The target was a transcriptional regulator with an XRE-family HTH domain from Longimicrobium, possibly just one domain of it, and the binder was an antibody Fv.

Target: MARYDPDPPFGAVLRRLRTDRRFTIEEAAQRGGVTANYLGDVERGQRNPTMKVVARILAGLQVSWTQFAELLDNSPEQKAP

Starting design: VH: DVQLQESGPSLVKPSQTLSLTCSVTGDSITSDKWSWIRKFPGNRLEYMGYVSQDGSTFYNPSLKSRISITRDTSKNQYYLDLNSVTTEDTATYYCANRTLGYWGQGTLVTVSA VL: DIVLTQSPATLSVTPGNSVSLSCRASQSVYMLLHWYQQKSHESPRLLIKAATYRESGIPSRFSGSGSGTDFTLSINSVETEDFGMYFCQQILRKLRTFGGGTKLEIK

Predicted structure:
């Protein structure tokens, strides 16, 4: 199965925000009040989180909604095969 | 300071191709994504598409068979071609960056026989 | 496509009074909604980013609130230069969509 690639690239942007801040999945999940498996699934685009869950994850990463929006706008295009 | 300026014909006949140029100053067009947006009579705004930093494009699916967005990095310009126009393509056309923080002044294009 | 419905279509106000403009999305856009102002013969101007963040240079009488599907632009003590069109825009999808606009006019 090809890599899951939803529009928007929510998971990829969240992963980038997390890794730029040098958090492990475990640390970020703990700070956001979710399980590591759940956050991993969100980052891989396999879960569509609610607004409240996204808000908790972003707060745990110390990321504002405007920072998240800017990165969504500036993410590289994901190309279909 | 980034500035955008649309140019092109103000009148296009049905079935022809509408072609517009956006001239960008104050930034290189390879450093951002660049959009075309139009506003119809009655104030409805439609996002048409963009060209990315690497030259790849995204198009509004409702326009995908008719739209082309290209660029010339040596002139720091990007372009809109909209094929097979009808009177329903009459609108004010804007160029803008992807975040829509910088807009051109807009140019009215009328499609009329 | 995500549909944004703005209400009212027209809002008549006496300068000095306060107003609220509504934008409702057909599905959750989280906080990923922008507000624009467009005056006659001008291009749109970004007012509010990500539902609540006022753009640099925008007067403090403008504020945004809401999340998910229901969003509000508030203008406290409307000034004469504020009359014109106001649009919301979702930024969740690659295909940006705009609301139909609210015309703010002098009463």
């Amino acid at each position: 199965m090809a890599r899951y690639d939803p529009d928007p690239p929510f998971g990829a942007v969240l992963r980038r925000l997390r890794t730029d801040r040098r958090f492990t999945i475990e640390e970020a999940a703990q700070r956001g009040g979710v399980t590591a498996n759940y956050l991993g699934d969100v980052e891989r685009g396999q879960r569509n989180p609610t607004m409240k869950v996204v808000a908790r994850i972003l707060a745990g990463l110390q990321v504002s909604w405007t920072q998240f929006a800017e990165l969504l706008d500036n993410s590289p295009e994901q190309k279909a095969p | 300071d980034v500035q955008l300026q649309e140019s092109g014909p103000s009148l296009v006949k049905p079935s022809q191709t509408l072609s517009l140029t956006c001239s960008v100053t104050g930034d290189s067009i390879t450093s951002d994504k660049w959009s075309w947006i139009r506003k119809f009579p009655g104030n409805r705004l439609e996002y048409m598409g963009y060209v990315s930093q690497d030259g790849s494009t995204f198009y509004n699916p409702s326009l995908k068979s008719r739209i082309s967005i290209t660029r010339d990095t040596s002139k720091n310009q990007y372009y809109l071609d909209l094929n097979s126009v009808t009177t329903e393509d009459t609108a004010t056309y804007y160029c803008a960056n992807r975040t829509l923080g910088y807009w051109g002044q807009g140019t009215l294009v009328t499609v009329s026989a | 496509d995500i549909v944004l419905t703005q209400s009212p279509a027209t809002l008549s106000v006496t300068p000095g009074n306060s107003v609220s403009l509504s934008c409702r999305a057909s599905q959750s856009v989280y906080m990923l909604l922008h507000w624009y102002q467009q005056k006659s013969h001008e291009s749109p101007r970004l007012l509010i980013k990500a539902a609540t963040y006022r753009e640099s240079g925008i007067p403090s009488r403008f504020s945004g609130s809401g999340s998910g599907t229901d969003f509000t632009l508030s203008i406290n003590s409307v000034e004469t230069e504020d009359f014109g069109m106001y649009f919301c825009q979702q930024i969740l999808r690659k295909l940006r969509t705009f609301g139909g606009g609210t015309k703010l006019e002098i009463k």

Numbering is sequential along each chain; binder residues are marked VH or VL, and unmarked residues are the target's. All structures and outcomes here were computed, and none was tested experimentally.

The starting design sat mainly on its VL loops. VL Y30, M31, L32 and A50 covered a hydrophobic patch formed by F10, M51, W65, A69 and L72, while VL L92, R93 and K94 followed the loop at D7 and P8. Salt bridges ran from VL K49 to E70, VL R96 to D73 and VL K94 to E77. VH reached D73, S75 and E77.

## Step 1

The replacements were VL Y30→L/A50→G. The tyrosine had packed against F10, M51 and W65 and hydrogen-bonded to the P49 backbone; the alanine had touched W65 and T66. Predicted affinity fell sharply, and no reliable pose emerged. Both side chains shrank, plausibly leaving W65 poorly covered.

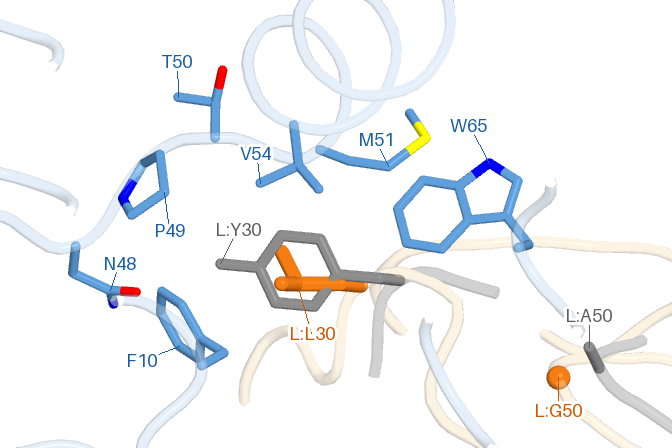
VL Y30→L/A50→G near F10, M51 and W65, with old side chains gray, new ones orange and target residues blue. These views use one predicted model apiece and draw its polar contacts as dashes; only those that persist from model to model count as bonds in the text.

## Step 2

VL Y30→I/R93→Y changed the same tyrosine and an arginine bonded to the D7 backbone. Predicted affinity was lower. Isoleucine still reached F10, M51 and W65, and the new tyrosine lay against D5, D7 and P8, but both backbone hydrogen bonds vanished. Packing alone apparently did not compensate.

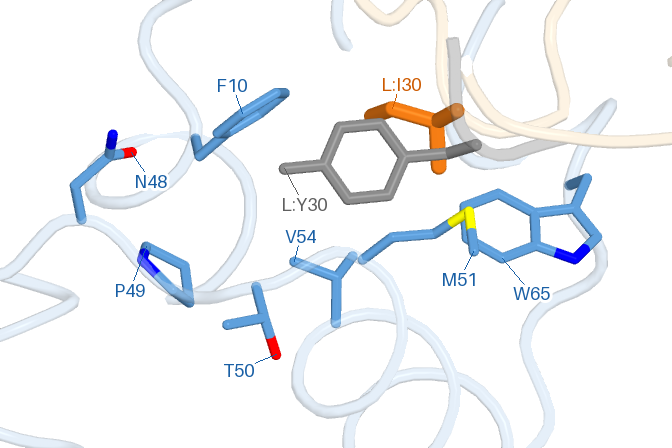
VL Y30→I beside F10, P49, M51 and W65.

## Step 3

VH Y50→F and VL L92→P/K94→T altered, respectively, a hydrogen bond to E77, packing on P8 and F10, and a lysine engaging D7 and E77. The set was predicted to destabilize the complex. Threonine hydrogen-bonded to D7, but proline only grazed P8, and both polar links to E77 disappeared. Either loss could have mattered.

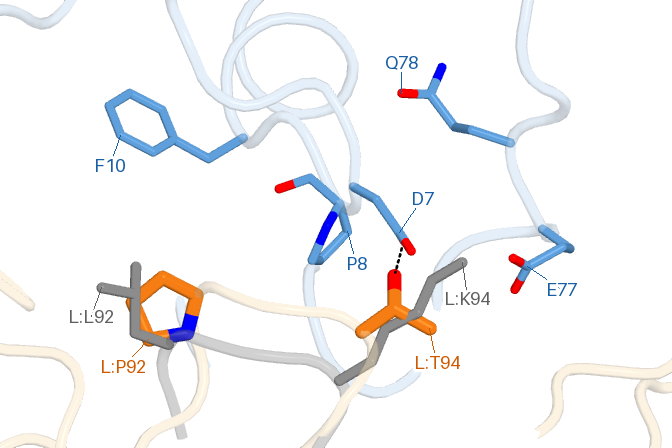
VL L92→P/K94→T near D7, P8, F10 and E77.

## Step 4

VH T99→H came with VL T52→S. The VH threonine had rested on D73, while the VL one had no lasting contact. Predicted affinity rose, and this became the working design. Histidine packed against E70 and D73 and hydrogen-bonded to D73, whereas serine made no steady contact. A longer hydrogen-bond donor beside these acids was the likelier cause, though it was not tested alone.

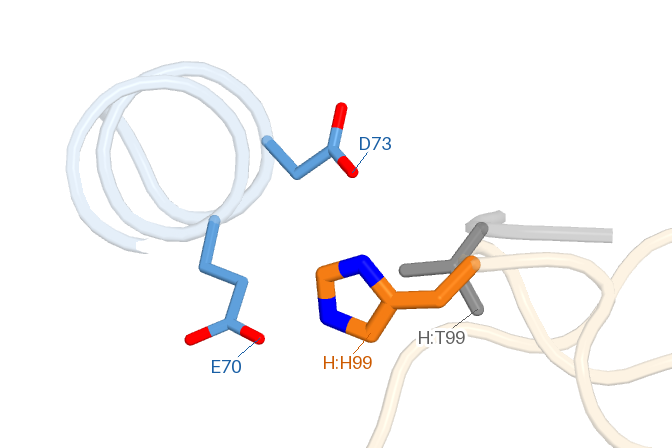
VH T99→H beside E70 and D73.

## Step 5

VH Y50→F and VL Y53→V replaced tyrosines that had, respectively, hydrogen-bonded to E77 and leaned on S64 and T66. The pair was predicted to be deleterious. Neither new residue held the target, and the bond from VH H99 to D73 also went. Phenylalanine lacks the hydroxyl, and valine was probably too short.

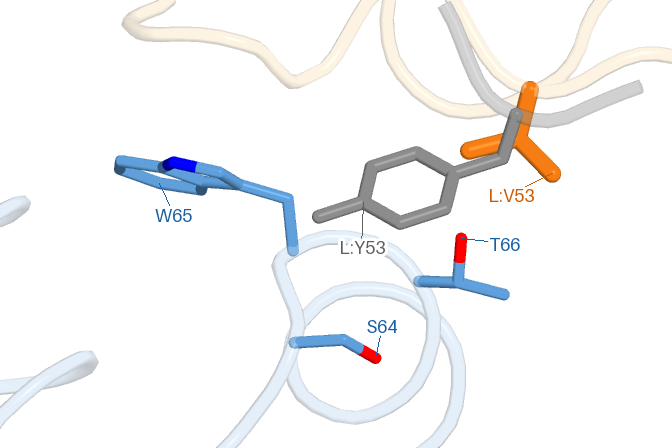
VL Y53→V near S64, W65 and T66.

## Step 6

VH D32→N accompanied VL Y30→K/L32→F. The aspartate had no steady partner; the tyrosine had covered F10, M51, V54 and W65, and the leucine W65 and A69. The combination was predicted to be severely damaging, and the model could not place the binder confidently. A charge in the hydrophobic patch, or crowding by phenylalanine, could explain this.

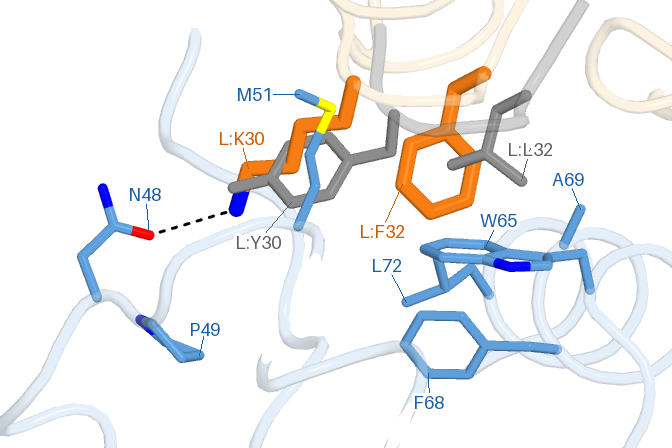
VL Y30→K/L32→F near M51, W65, A69 and L72.

## Step 7

VL R93→N/K94→R/R96→Y altered the basic residues that had held D7, E77 and D73. Predicted affinity was much lower. Asparagine let go of the target, arginine merely packed on D7, and tyrosine offered D73 a hydrogen bond in place of a salt bridge. Less positive charge probably suited this acidic surface poorly.

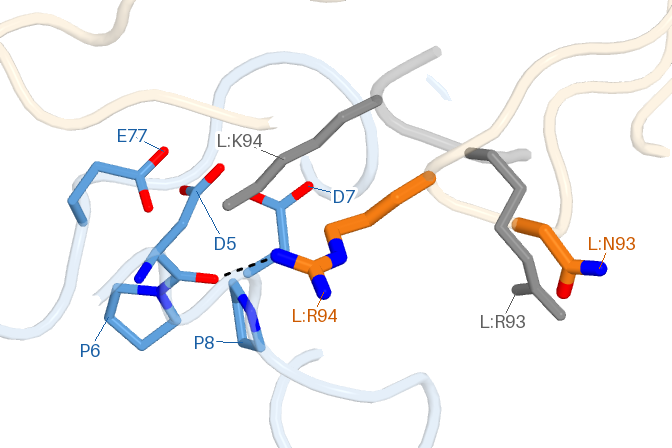
VL R93→N/K94→R near D5, D7, P8 and E77.

## Step 8

In VL M31→W/L92→W/R96→N, the old residues had contacted W65, the P8 and F10 pair, and D73, in that order. These were predicted to destabilize the complex greatly, leaving its arrangement uncertain. The tryptophans may have been too bulky, and asparagine cannot form a salt bridge.

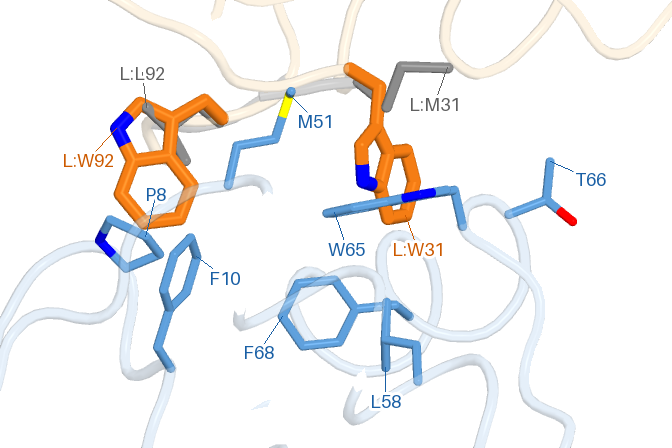
VL M31→W/L92→W laid onto the earlier pose, near P8, F10 and W65.

## Step 9

VH R98→K and VL M31→F replaced residues packing on D73 and W65, respectively. Predicted affinity fell steeply, with no dependable pose. As lysine preserved the charge, a rigid ring in place of flexible methionine was a plausible culprit, although the effects were not separated.

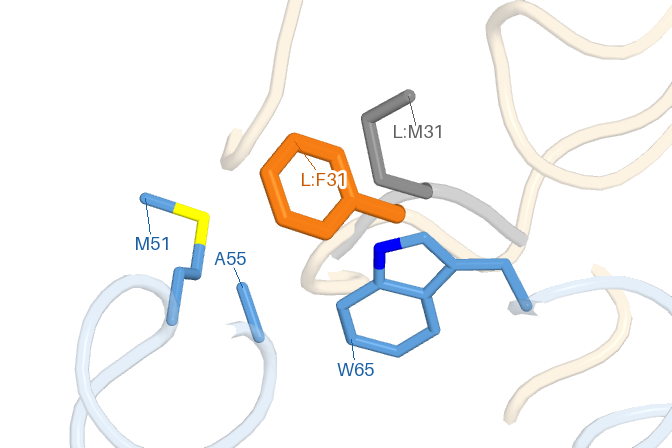
VL M31→F near M51, A55 and W65.

## Step 10

VH H99→K joined VL M31→L/K49→S. The histidine had engaged E70 and D73, the methionine W65 and the lysine T66. Together they were predicted to be damaging. The new lysine formed a salt bridge with E70 but left D73, leucine kept W65, and serine lost contact. The binder shifted, pulling VL A50 off W65 and T66 and breaking the VL Y30 bond to P49, which may have outweighed new polar contacts.

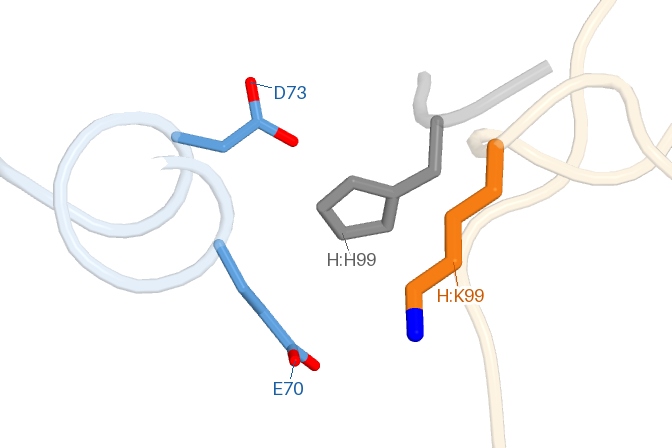
VH H99→K beside E70 and D73.

## Step 11

VH D54→S was combined with VL Y30→F/I91→T. The aspartate had no regular contact, the tyrosine filled the hydrophobic patch and bonded to P49, and the isoleucine brushed A69. The set was predicted to be advantageous and became the working design. Phenylalanine lost the hydrogen bond but kept the packing and added T50. Serine grazed E77 and threonine D73. E77 also traded its salt bridge with VL K94 for a hydrogen bond from VH S56. Removing a negative charge near E77 may have helped.

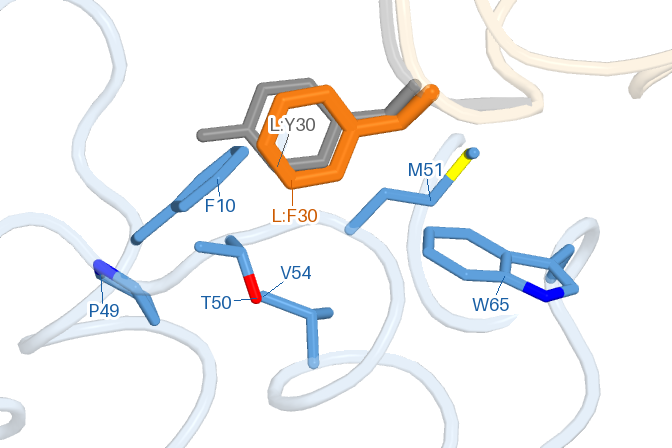
VL Y30→F among F10, T50, M51, V54 and W65.

## Step 12

VL F30→L/L32→M changed the ring in the patch and the leucine against A69 and L72. Predicted affinity was far lower, and no convincing pose was found. Both replacements were hydrophobic, suggesting that shape mattered too.

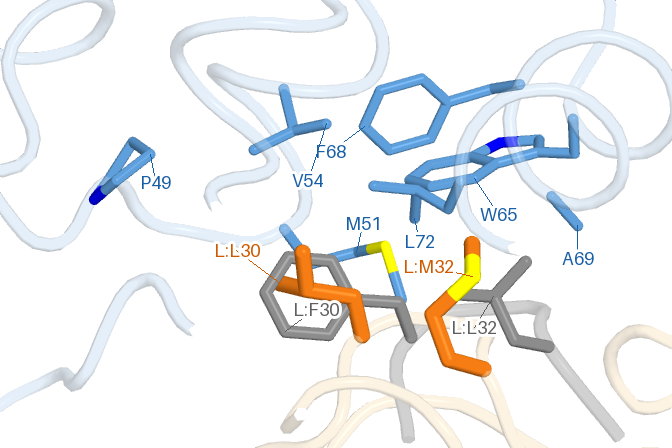
VL F30→L/L32→M near M51, W65, A69 and L72.

## Step 13

VL F30→S/Y53→L/R96→K replaced that ring, the tyrosine on T66 and the arginine paired with D73. The result was predicted to be highly deleterious, without a settled binding mode. Serine probably left the patch uncovered, though the other replacements may have contributed.

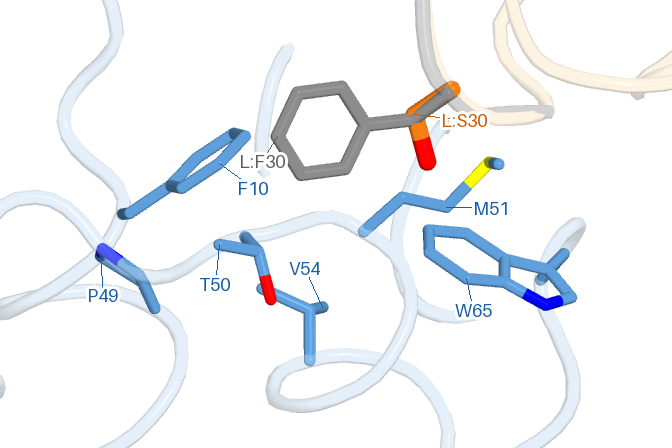
VL F30→S laid onto the earlier pose, near F10, M51 and W65.

## Step 14

VH S54→D came with VL A51→V/K94→R. The serine had grazed E77, the alanine had no stable contact, and the lysine had held D5 and D7. Predicted affinity dropped markedly. Aspartate and valine made no steady contact, while arginine exchanged the D5 salt bridge for bridges to D7 and E77. VH S56 lost E77, possibly owing to the restored negative charge, but the contacts did not explain so large a drop.

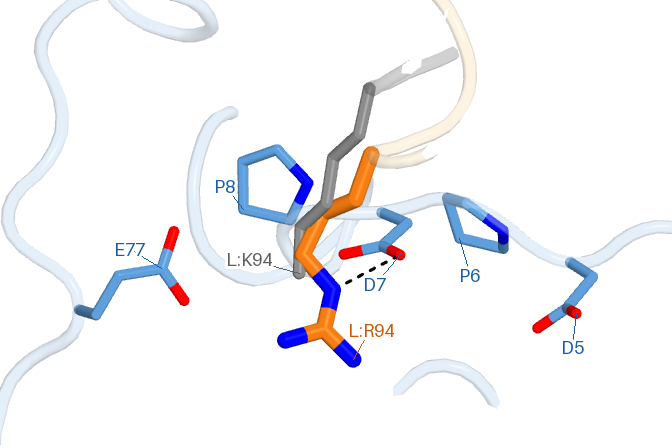
VL K94→R near D5, D7 and E77.

## Step 15

VH D32→N and VL F30→Y changed an aspartate skimming N74 and the ring in the patch. The pair was predicted to be neutral, so the working design stood. Asparagine still skimmed N74; tyrosine gave up T50 but hydrogen-bonded to N48 and the P49 backbone. Either ring seemed acceptable, hinting that the gain in step 11 owed more to its other replacements.

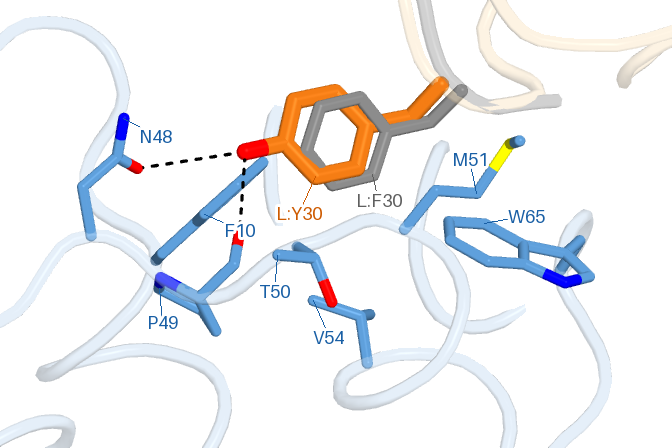
VL F30→Y near N48, P49, M51 and W65.

## Step 16

VL F30→L/L32→S again replaced the ring and the leucine facing A69 and L72. Predicted affinity fell heavily, and the binder had no well-defined position. Both changes removed hydrophobic bulk. Leucine at VL 30 fared badly whenever it appeared, though always alongside another replacement.

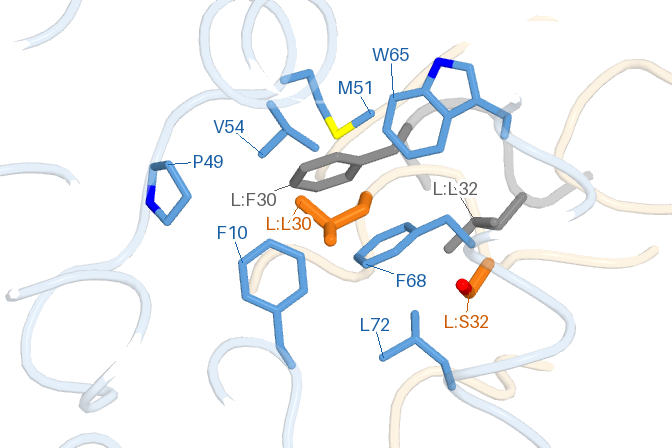
VL F30→L/L32→S near F10, M51, W65 and L72.

## The resulting design

The best design came from step 11 and carried VH D54→S/T99→H and VL Y30→F/T52→S/I91→T. Its predicted affinity was much higher than the start's, with moderate confidence in the modelled interface.

Final design: VH: DVQLQESGPSLVKPSQTLSLTCSVTGDSITSDKWSWIRKFPGNRLEYMGYVSQSGSTFYNPSLKSRISITRDTSKNQYYLDLNSVTTEDTATYYCANRHLGYWGQGTLVTVSA VL: DIVLTQSPATLSVTPGNSVSLSCRASQSVFMLLHWYQQKSHESPRLLIKAASYRESGIPSRFSGSGSGTDFTLSINSVETEDFGMYFCQQTLRKLRTFGGGTKLEIK

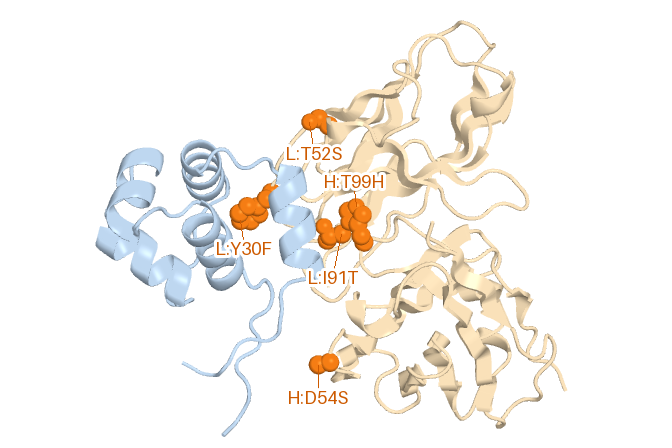
The final complex, with the target pale blue, the binder pale orange and side chains differing from the start as orange spheres.

## What the target wants

The predictions favored an aromatic ring, phenylalanine or tyrosine, at VL 30 against F10, M51, V54 and W65. Around it they favored modest hydrophobic side chains: VL M31 and A50 on W65, VL L32 on A69 and L72, and VL L92 on P8 and F10, with VL Y53 on T66. The acidic rim suited positive charges and hydrogen-bond donors: VL R93 and K94 along D5 and D7, VL R96 and VH H99 at D73, and neutral VH S54 and S56 near E77.

They disfavored non-aromatic residues at VL 30, bulky rings at VL 31, arginine at VL 94 and loss of the arginine at VL 96. Because every step combined replacements, these preferences remain inferences.